# Designing a helical minibinder against HypA

An exposed patch of beta strands poses an awkward chemical problem: a binder has to cover greasy side chains while accommodating the polar groups scattered among them. The site here, on the hydrogenase maturation nickel metallochaperone HypA from Actinomycetes, mixed valines and aromatic rings with hydroxyl groups and positively charged arginines.

Target sequence: MTEHHRTAHPAPHVDGNALAGPLAELFAFDVTDAVARCGSCGTADVVARAMVYRSAVGTVVRCPACDDVLATLVESDDRIWFSMRGMSAIEVRRR

Starting binder, 64 residues long: SKEEMLEFNKEMLEENEKSIAYAKRKMKEHPSDEHNEEGKTVLRQLLEDYEDLKRMIKELEAEL

Here is the predicted structure of the unmutated complex.
Amino acid sequence: MTEHHRTAHPAPHVDGNALAGPLAELFAFDVTDAVARCGSCGTADVVARAMVYRSAVGTVVRCPACDDVLATLVESDDRIWFSMRGMSAIEVRRR
Amino acid sequence: SKEEMLEFNKEMLEENEKSIAYAKRKMKEHPSDEHNEEGKTVLRQLLEDYEDLKRMIKELEAEL
């Protein structure tokens, strides 16, 4: 019996610590230490543990539990677009 | 205020449009990356954000 379904995620990734540099321009705190809740599966974990996939177009951040998109990041010379629509909540500890 | 939220969302829509244009240009510049699902995902999210911003603006305008 042979199954020919291919569901593997296509690319190598790095962890969410890779977001620290790009996101430092956007937030007064280190977002990689924040906890994000995945809007798809409900898993809550630190952003640093997320799966980060880079491309020439931009960066995709995926939930380590369900592989759904948590966020995307587009960096150009004069702007950063950070979409967090896959996160249903974010928790940041007060200073 | 709702007026400040409306203005902010309109500014975000303009920046979103610039980011969409950037992403489309990068896809054209890297056609060998047509197997690059990450780039396609980025563009899809930008377009979903675009539609959400338009919807939010419409809702805020209806409340004024």

All structures and binding effects described here were predicted by computer, not measured.

The binder began with two helices lying against the site. Helix 1 ran past the target's W81, R79 and V74, while helix 2 stretched from the target's Y53 to R85. Each trial applied a few replacements to the best design so far.

## 1. Positions 23 and 26

With A to Y at position 23 and K to T at position 26, both in helix 1, predicted affinity fell. The binder's A23 had only grazed the target's V57, whereas tyrosine rested against it. Threonine kept the lysine's contacts with target residues A56 and V57. However, the binder's V42 lost touch with V57, so the bulky ring may have gained its contact at a neighbor's expense. The starting design was retained.

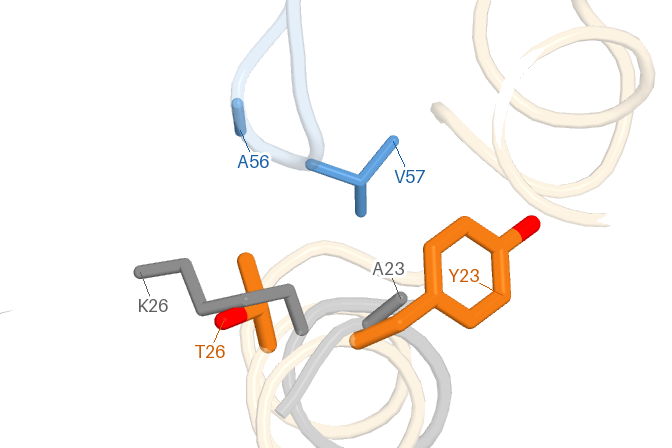
A to Y at position 23 and K to T at position 26, with old side chains in gray, new ones in orange and target residues A56 and V57 in blue. In every panel, a dashed line is a polar contact in that particular model; the text counts only contacts that most of the models share.

## 2. Positions 16, 23 and 39

The combination of N to M at position 16, A to V at position 23 and G to A at position 39 was expected to hurt. Methionine lay against the target's W81, as asparagine had. The binder's V23 and A39 both met the target's V57, and V23 also reached V74. Meanwhile, the target's W81 lost its contact with binder S19 and its hydrogen bond to binder D49. The extra bulk may have nudged the helices out of place, and the replacements were dropped.

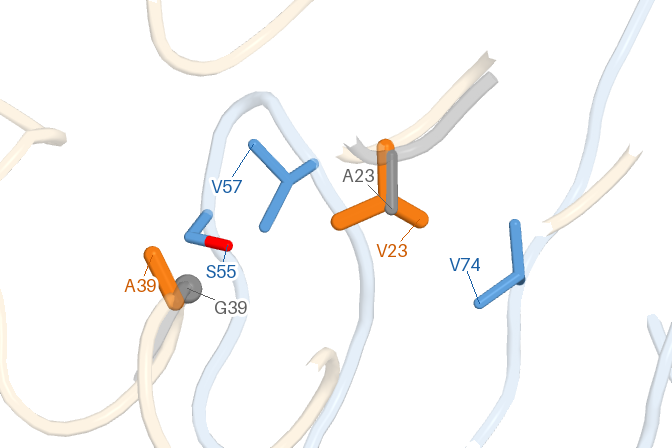
A to V at position 23 and G to A at position 39, beside target residues S55, V57 and V74.

## 3. Positions 42 and 46

In helix 2, V to R at position 42 and L to F at position 46 were predicted to destabilize the complex severely. The valine had sat against the target's V57, G58 and T72, and the leucine against V74 and W81. The variant could not be placed reliably, so its contacts were unknown, and it was discarded. A long charged chain and a rigid ring were plausibly too much for this mostly nonpolar stretch.

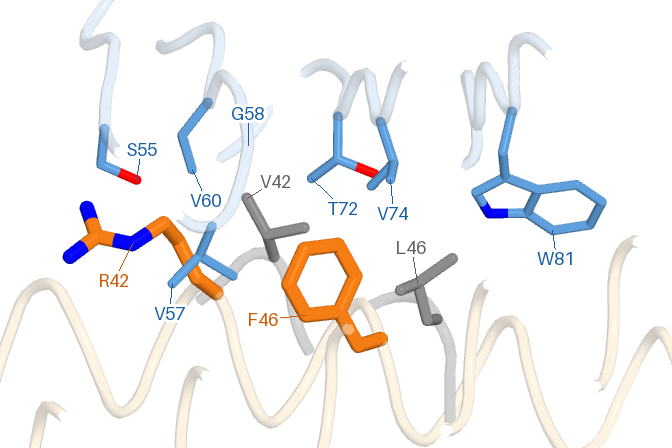
V to R at position 42 and L to F at position 46, with target residues including V57, G58, T72, V74 and W81.

## 4. Positions 35 and 48

Predicted affinity rose with H to N at position 35 and E to K at position 48. Early in helix 2, the histidine had made no lasting contact. Asparagine settled against the target's R54 and S55 and hydrogen-bonded to the R54 backbone. Nearby, the binder's D33 gained a hydrogen bond to the backbone of target A56.

The lysine still touched the target's R85, but a salt bridge gave way to two neighboring positive charges. The new backbone bonds may have outweighed that repulsion, although neither replacement was tested alone. Both were carried forward.

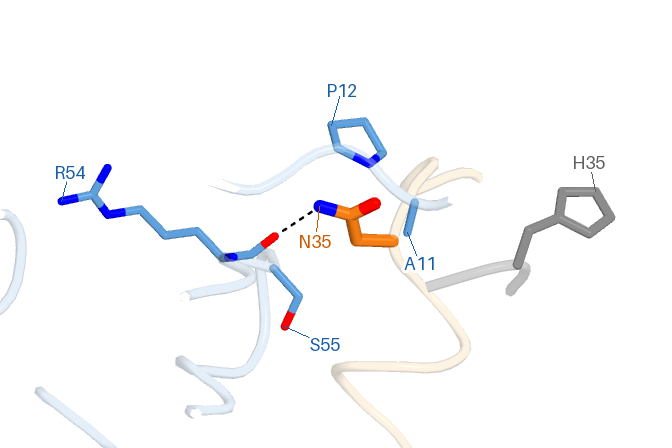
H to N at position 35, with the old binder laid onto the new pose near target residues A11, P12, R54 and S55.

## 5. Positions 27, 38 and 52

Together, M to F at position 27, E to K at position 38 and D to N at position 52 were predicted to be very harmful. Phenylalanine touched the target's V57, as methionine had. The other replacements removed salt bridges, from binder E38 to target R62 and from binder D52 to target R85. The new lysine bonded to the target's R54 backbone, but the binder's D33 and N35 lost their backbone bonds. Stripping two acids from a surface facing arginines probably contributed, and the set was rejected.

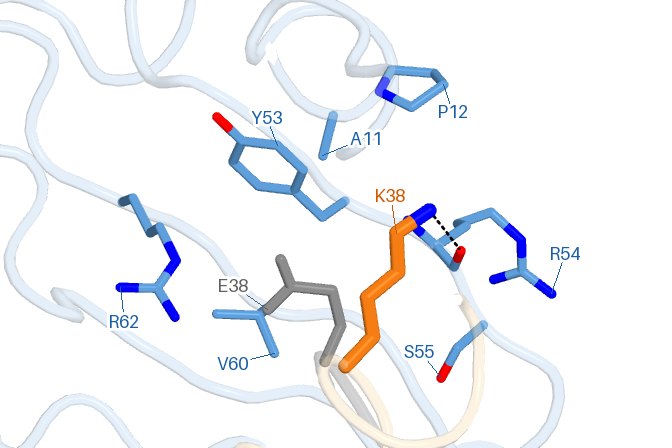
E to K at position 38, with target residues including Y53, R54, S55 and R62.

## 6. Positions 38 and 42

E to Y at position 38, paired with V to T at position 42, was expected to hurt. Tyrosine lay against the target's Y53 and S55, giving up the glutamate's contact with V60 and salt bridge to R62. Threonine, shaped like valine but more polar, kept the target's V57 and lost G58. The binder's N35 also came away from target R54 and S55, perhaps displaced by the ring one helical turn away. Neither replacement was kept.

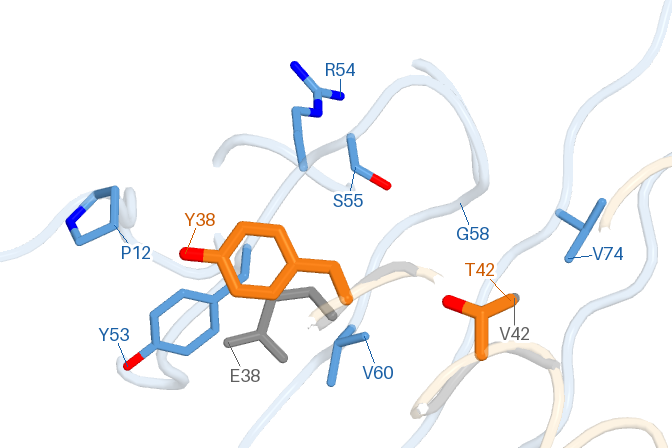
E to Y at position 38 and V to T at position 42, near target residues including Y53, S55, G58 and V60.

## 7. Positions 18 and 22

After K to R at position 18 and Y to N at position 22, predicted affinity fell sharply. In helix 1, the tyrosine had stretched across the target's V74, E75 and S76 and hydrogen-bonded to the E75 backbone. The much shorter asparagine found no steady partner. Arginine, like the lysine before it, left a positive charge near the target's R79. Losing the tyrosine seemed the likelier cause, though the pair did not isolate it. Both original residues stayed.

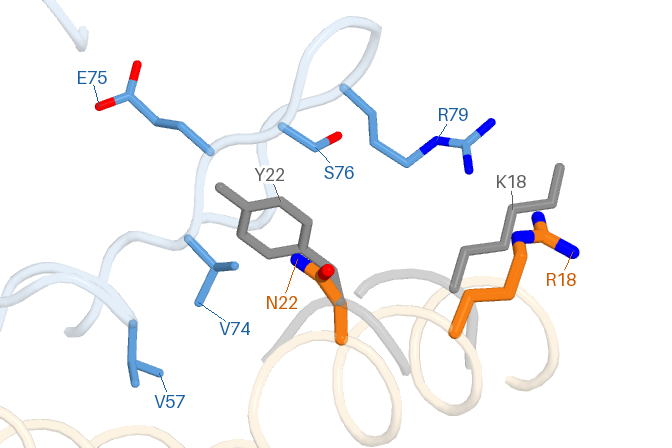
K to R at position 18 and Y to N at position 22, with target residues V57, V74, E75, S76 and R79.

## 8. Positions 15 and 45

Making E to G at position 15 and Q to W at position 45 left predicted affinity about the same. Glycine gave up a salt bridge to the target's R79. Tryptophan kept the glutamine's contacts with target V69, T72 and R85 and spread onto L70, A71 and S83. Farther away, the binder's D33 and N35 lost their bonds to the target backbone. Gains and losses may have cancelled, and the best design so far was unchanged.

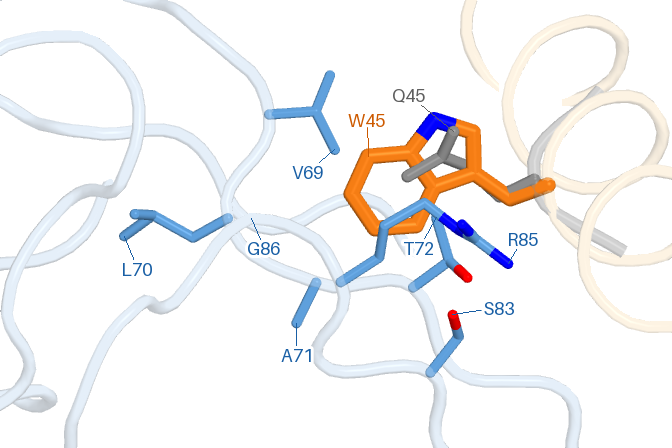
Q to W at position 45, among target residues including V69, L70, A71, T72, S83 and R85.

## 9. Positions 16, 38 and 49

N to W at position 16, E to F at position 38 and D to Y at position 49 were predicted to destabilize the complex greatly. The asparagine had touched the target's W81, and the glutamate had paired with R62. The aspartate had hydrogen-bonded to target W81 and S83 while forming a salt bridge with R85. No trustworthy arrangement emerged for the variant, which was set aside. Crowding by three large rings and the loss of polar partners were both possible causes.

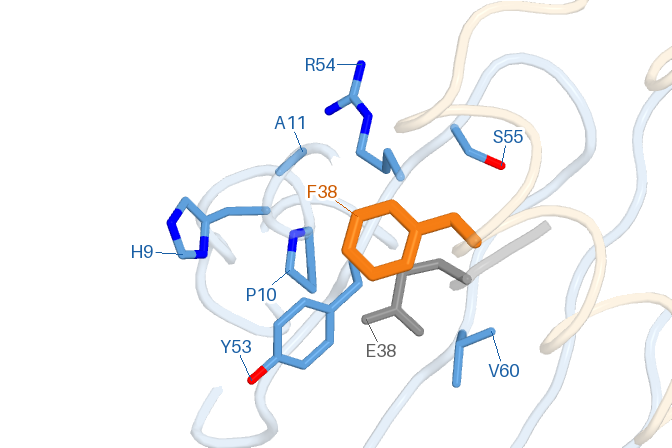
E to F at position 38, with target residues including A11, Y53, S55 and V60.

## 10. Positions 19, 38 and 45

Together, S to T at position 19, E to I at position 38 and Q to N at position 45 were expected to help. Threonine, with its extra methyl group, kept the serine's contact with target W81 and added V74. Isoleucine gave up the salt bridge to target R62 and nestled against A11, Y53 and S55. Asparagine, one carbon shorter than glutamine, formed new hydrogen bonds to the target's T72 and S83.

The binder's N35 now bonded to the backbone of target A56, while binder D33 and K26 lost contact there. A closer fit at several spots may have explained the gain, but no single replacement could be credited. All three entered the best design so far.

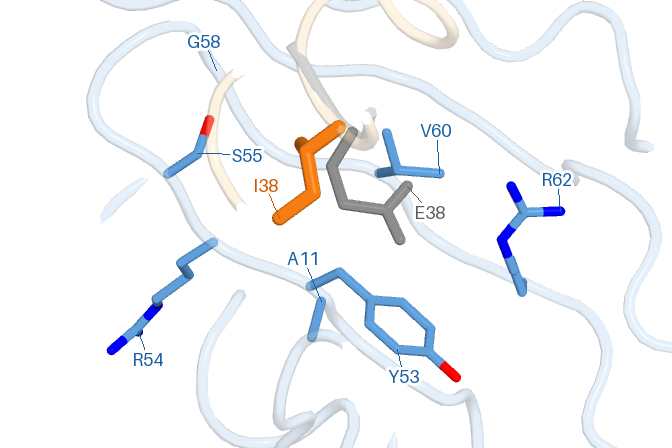
E to I at position 38, with target residues including A11, Y53, S55 and R62.

## 11. Positions 35, 48 and 49

With N to Q at position 35, K to Q at position 48 and D to Y at position 49, predicted affinity fell steeply. The binder's Q35 touched target S55 but lacked the bond to the A56 backbone, and its Q48 remained against target R85. Tyrosine still lay on the target's W81, without the aspartate's hydrogen bonds to W81 and S83 or its salt bridge to R85. Both variants carrying Y49 fared very poorly, suggesting that this polar network mattered. Nothing was carried forward.

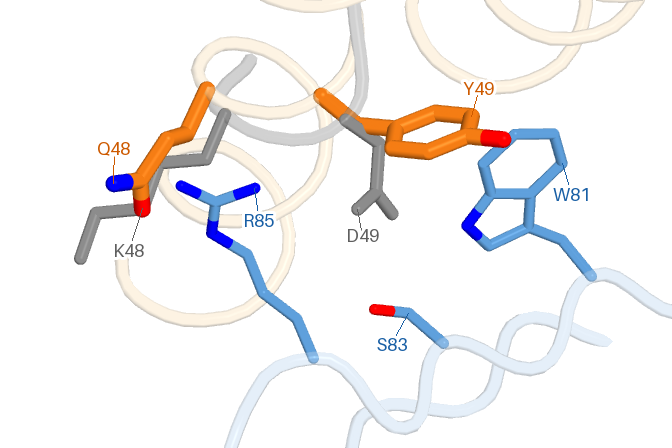
K to Q at position 48 and D to Y at position 49, beside target residues W81, S83 and R85.

## 12. Positions 34 and 45

E to S at position 34 and N to M at position 45 were predicted to be harmless, but offered no gain. The glutamate had rested on the target's A11 and P12, in a loop that serine only brushed. Methionine exchanged the asparagine's hydrogen bonds for packing against target V69 and T72. Nonpolar contact could apparently stand in for polar bonding here. The best design so far kept E34 and N45.

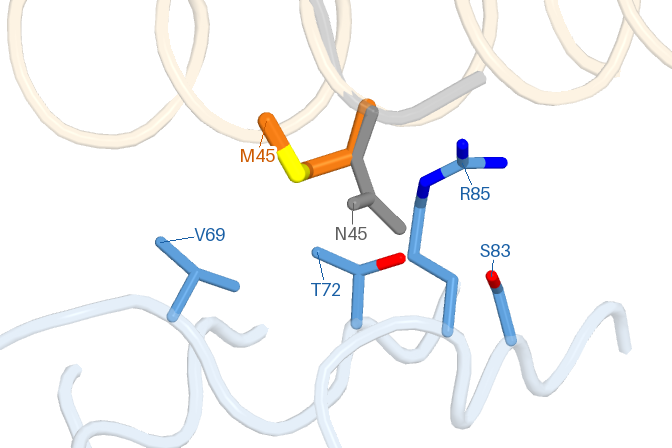
N to M at position 45, with target residues V69, T72, S83 and R85.

## 13. Positions 26 and 48

After K to Q at position 26 and K to E at position 48, predicted affinity hardly moved. Glutamine stayed against the target's V57 and added a hydrogen bond to the A56 backbone, while glutamate restored the original salt bridge to target R85. The contacts did not explain why these additions brought no benefit, though exposed polar interactions often gain little over contact with water. Neither replacement was adopted.

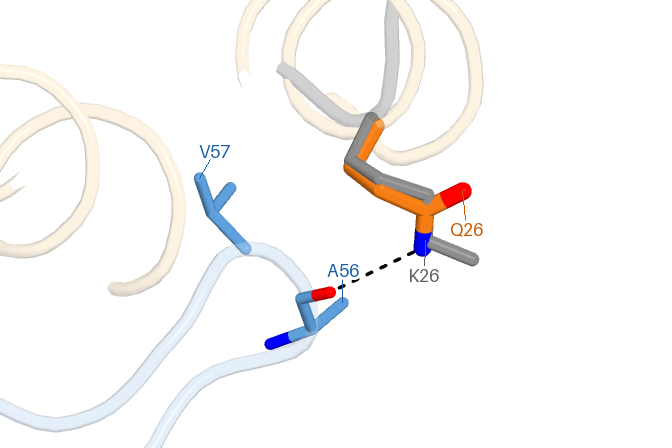
K to Q at position 26, beside target residues A56 and V57.

## 14. Positions 27, 35 and 46

The set of M to F at position 27, N to E at position 35 and L to F at position 46 was expected to hurt badly. The binder's F27 kept the contact with target V57. Glutamate, lacking the amide's hydrogen bond donor, touched target S55 but lost the A56 backbone bond. Where leucine had met the target's W81, phenylalanine also reached T72, V74 and S83, yet the binder's D49 lost its hydrogen bond to W81. The ring may have crowded that neighbor, and the variant was dropped.

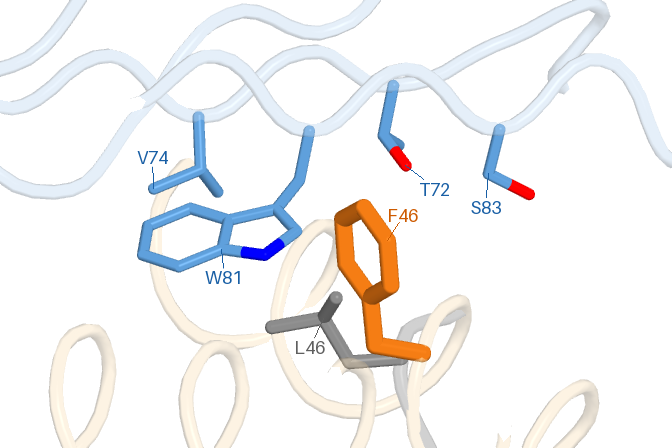
L to F at position 46, with target residues T72, V74, W81 and S83.

## 15. Positions 26, 45 and 46

K to L at position 26, N to S at position 45 and L to V at position 46 were predicted to be strongly harmful. Leucine maintained the contact with target V57, and valine the contact with target W81. Serine bonded to the target's T72 but no longer reached S83 or R85. The binder's N35 also lost its backbone bond, and its Y22 stopped packing against target E75. Two shortened neighbors may have left the center underfilled. These replacements were discarded.

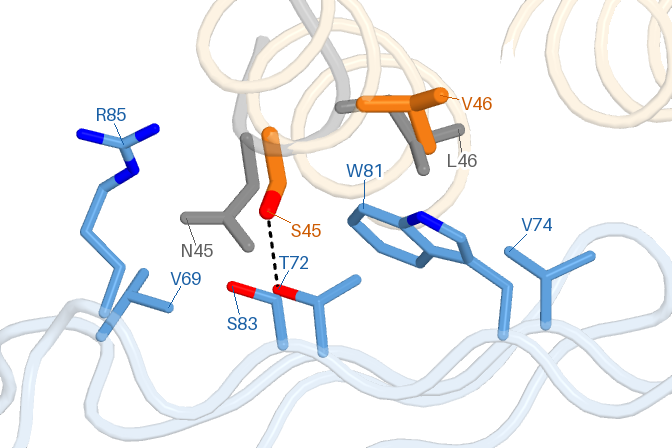
N to S at position 45 and L to V at position 46, with target residues including T72, W81, S83 and R85.

## 16. Positions 30 and 41

With H to W at position 30 and T to W at position 41, predicted affinity stayed roughly level. In the binder's loop, W30 touched target A56 just as histidine had. In helix 2, W41 extended the threonine's contact with target V60 to Y53 and R62. However, the binder's N45 lost its hydrogen bonds to target T72 and S83, possibly offsetting the broader coverage. Neither tryptophan was kept.

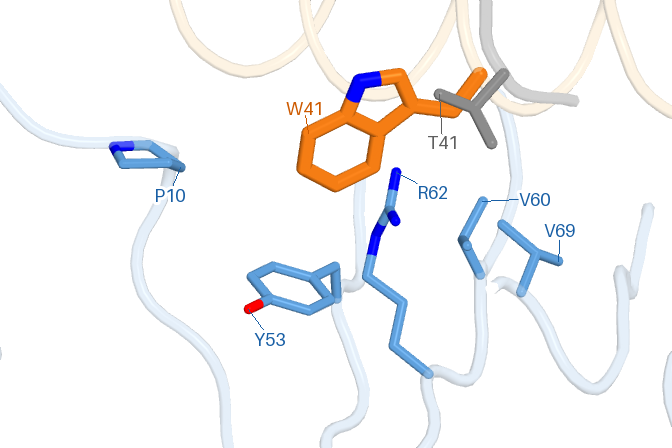
T to W at position 41, with target residues including Y53, V60 and R62.

## What this target wants from a binder

The overall best design came from trial 10, with predicted affinity far above that of the start and a confidently modelled interface. It carried N35 and K48 from trial 4, plus T19, I38 and N45.

Final binder: SKEEMLEFNKEMLEENEKTIAYAKRKMKEHPSDENNEIGKTVLRNLLKDYEDLKRMIKELEAEL

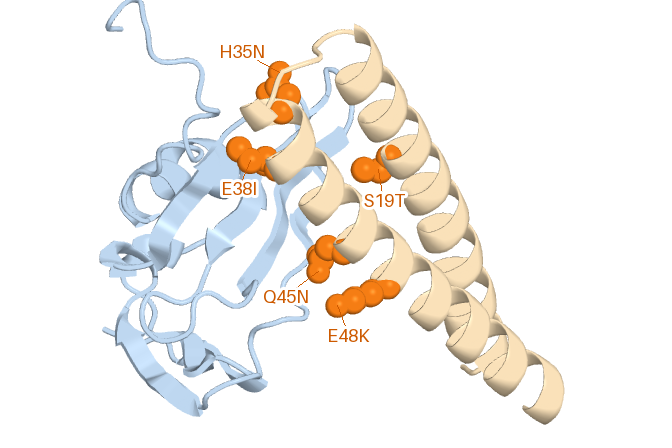
The whole final complex, with the target in pale blue, the binder in pale orange and side chains that differ from the start as orange spheres.

The predictions favored nonpolar packing around the target's V74 and W81, supplied by the binder's small T19, aromatic Y22 and medium-sized L46. Beside that patch, they favored aspartate at binder position 49, linking target W81, S83 and R85, with the binder's D52 also pairing with R85. Near the target's S55 and A56, they favored a short amide at binder position 35 to bond with the backbone, a branched hydrophobic residue at 38 and a compact valine at 42. Asparagine suited position 45, although methionine and tryptophan appeared in variants that held level, and position 48 seemed to accept either charge.

The predictions disfavored variants that removed the binder's Y22 or D49, resized L46, enlarged A23, lengthened N35, made position 42 polar or charged, or put lysine or an aromatic ring at 38. Because replacements always came in groups, these preferences remained inferences. Across the trials, wider contact from large rings never raised predicted affinity, while both gains paired modest side chains with new hydrogen bonds.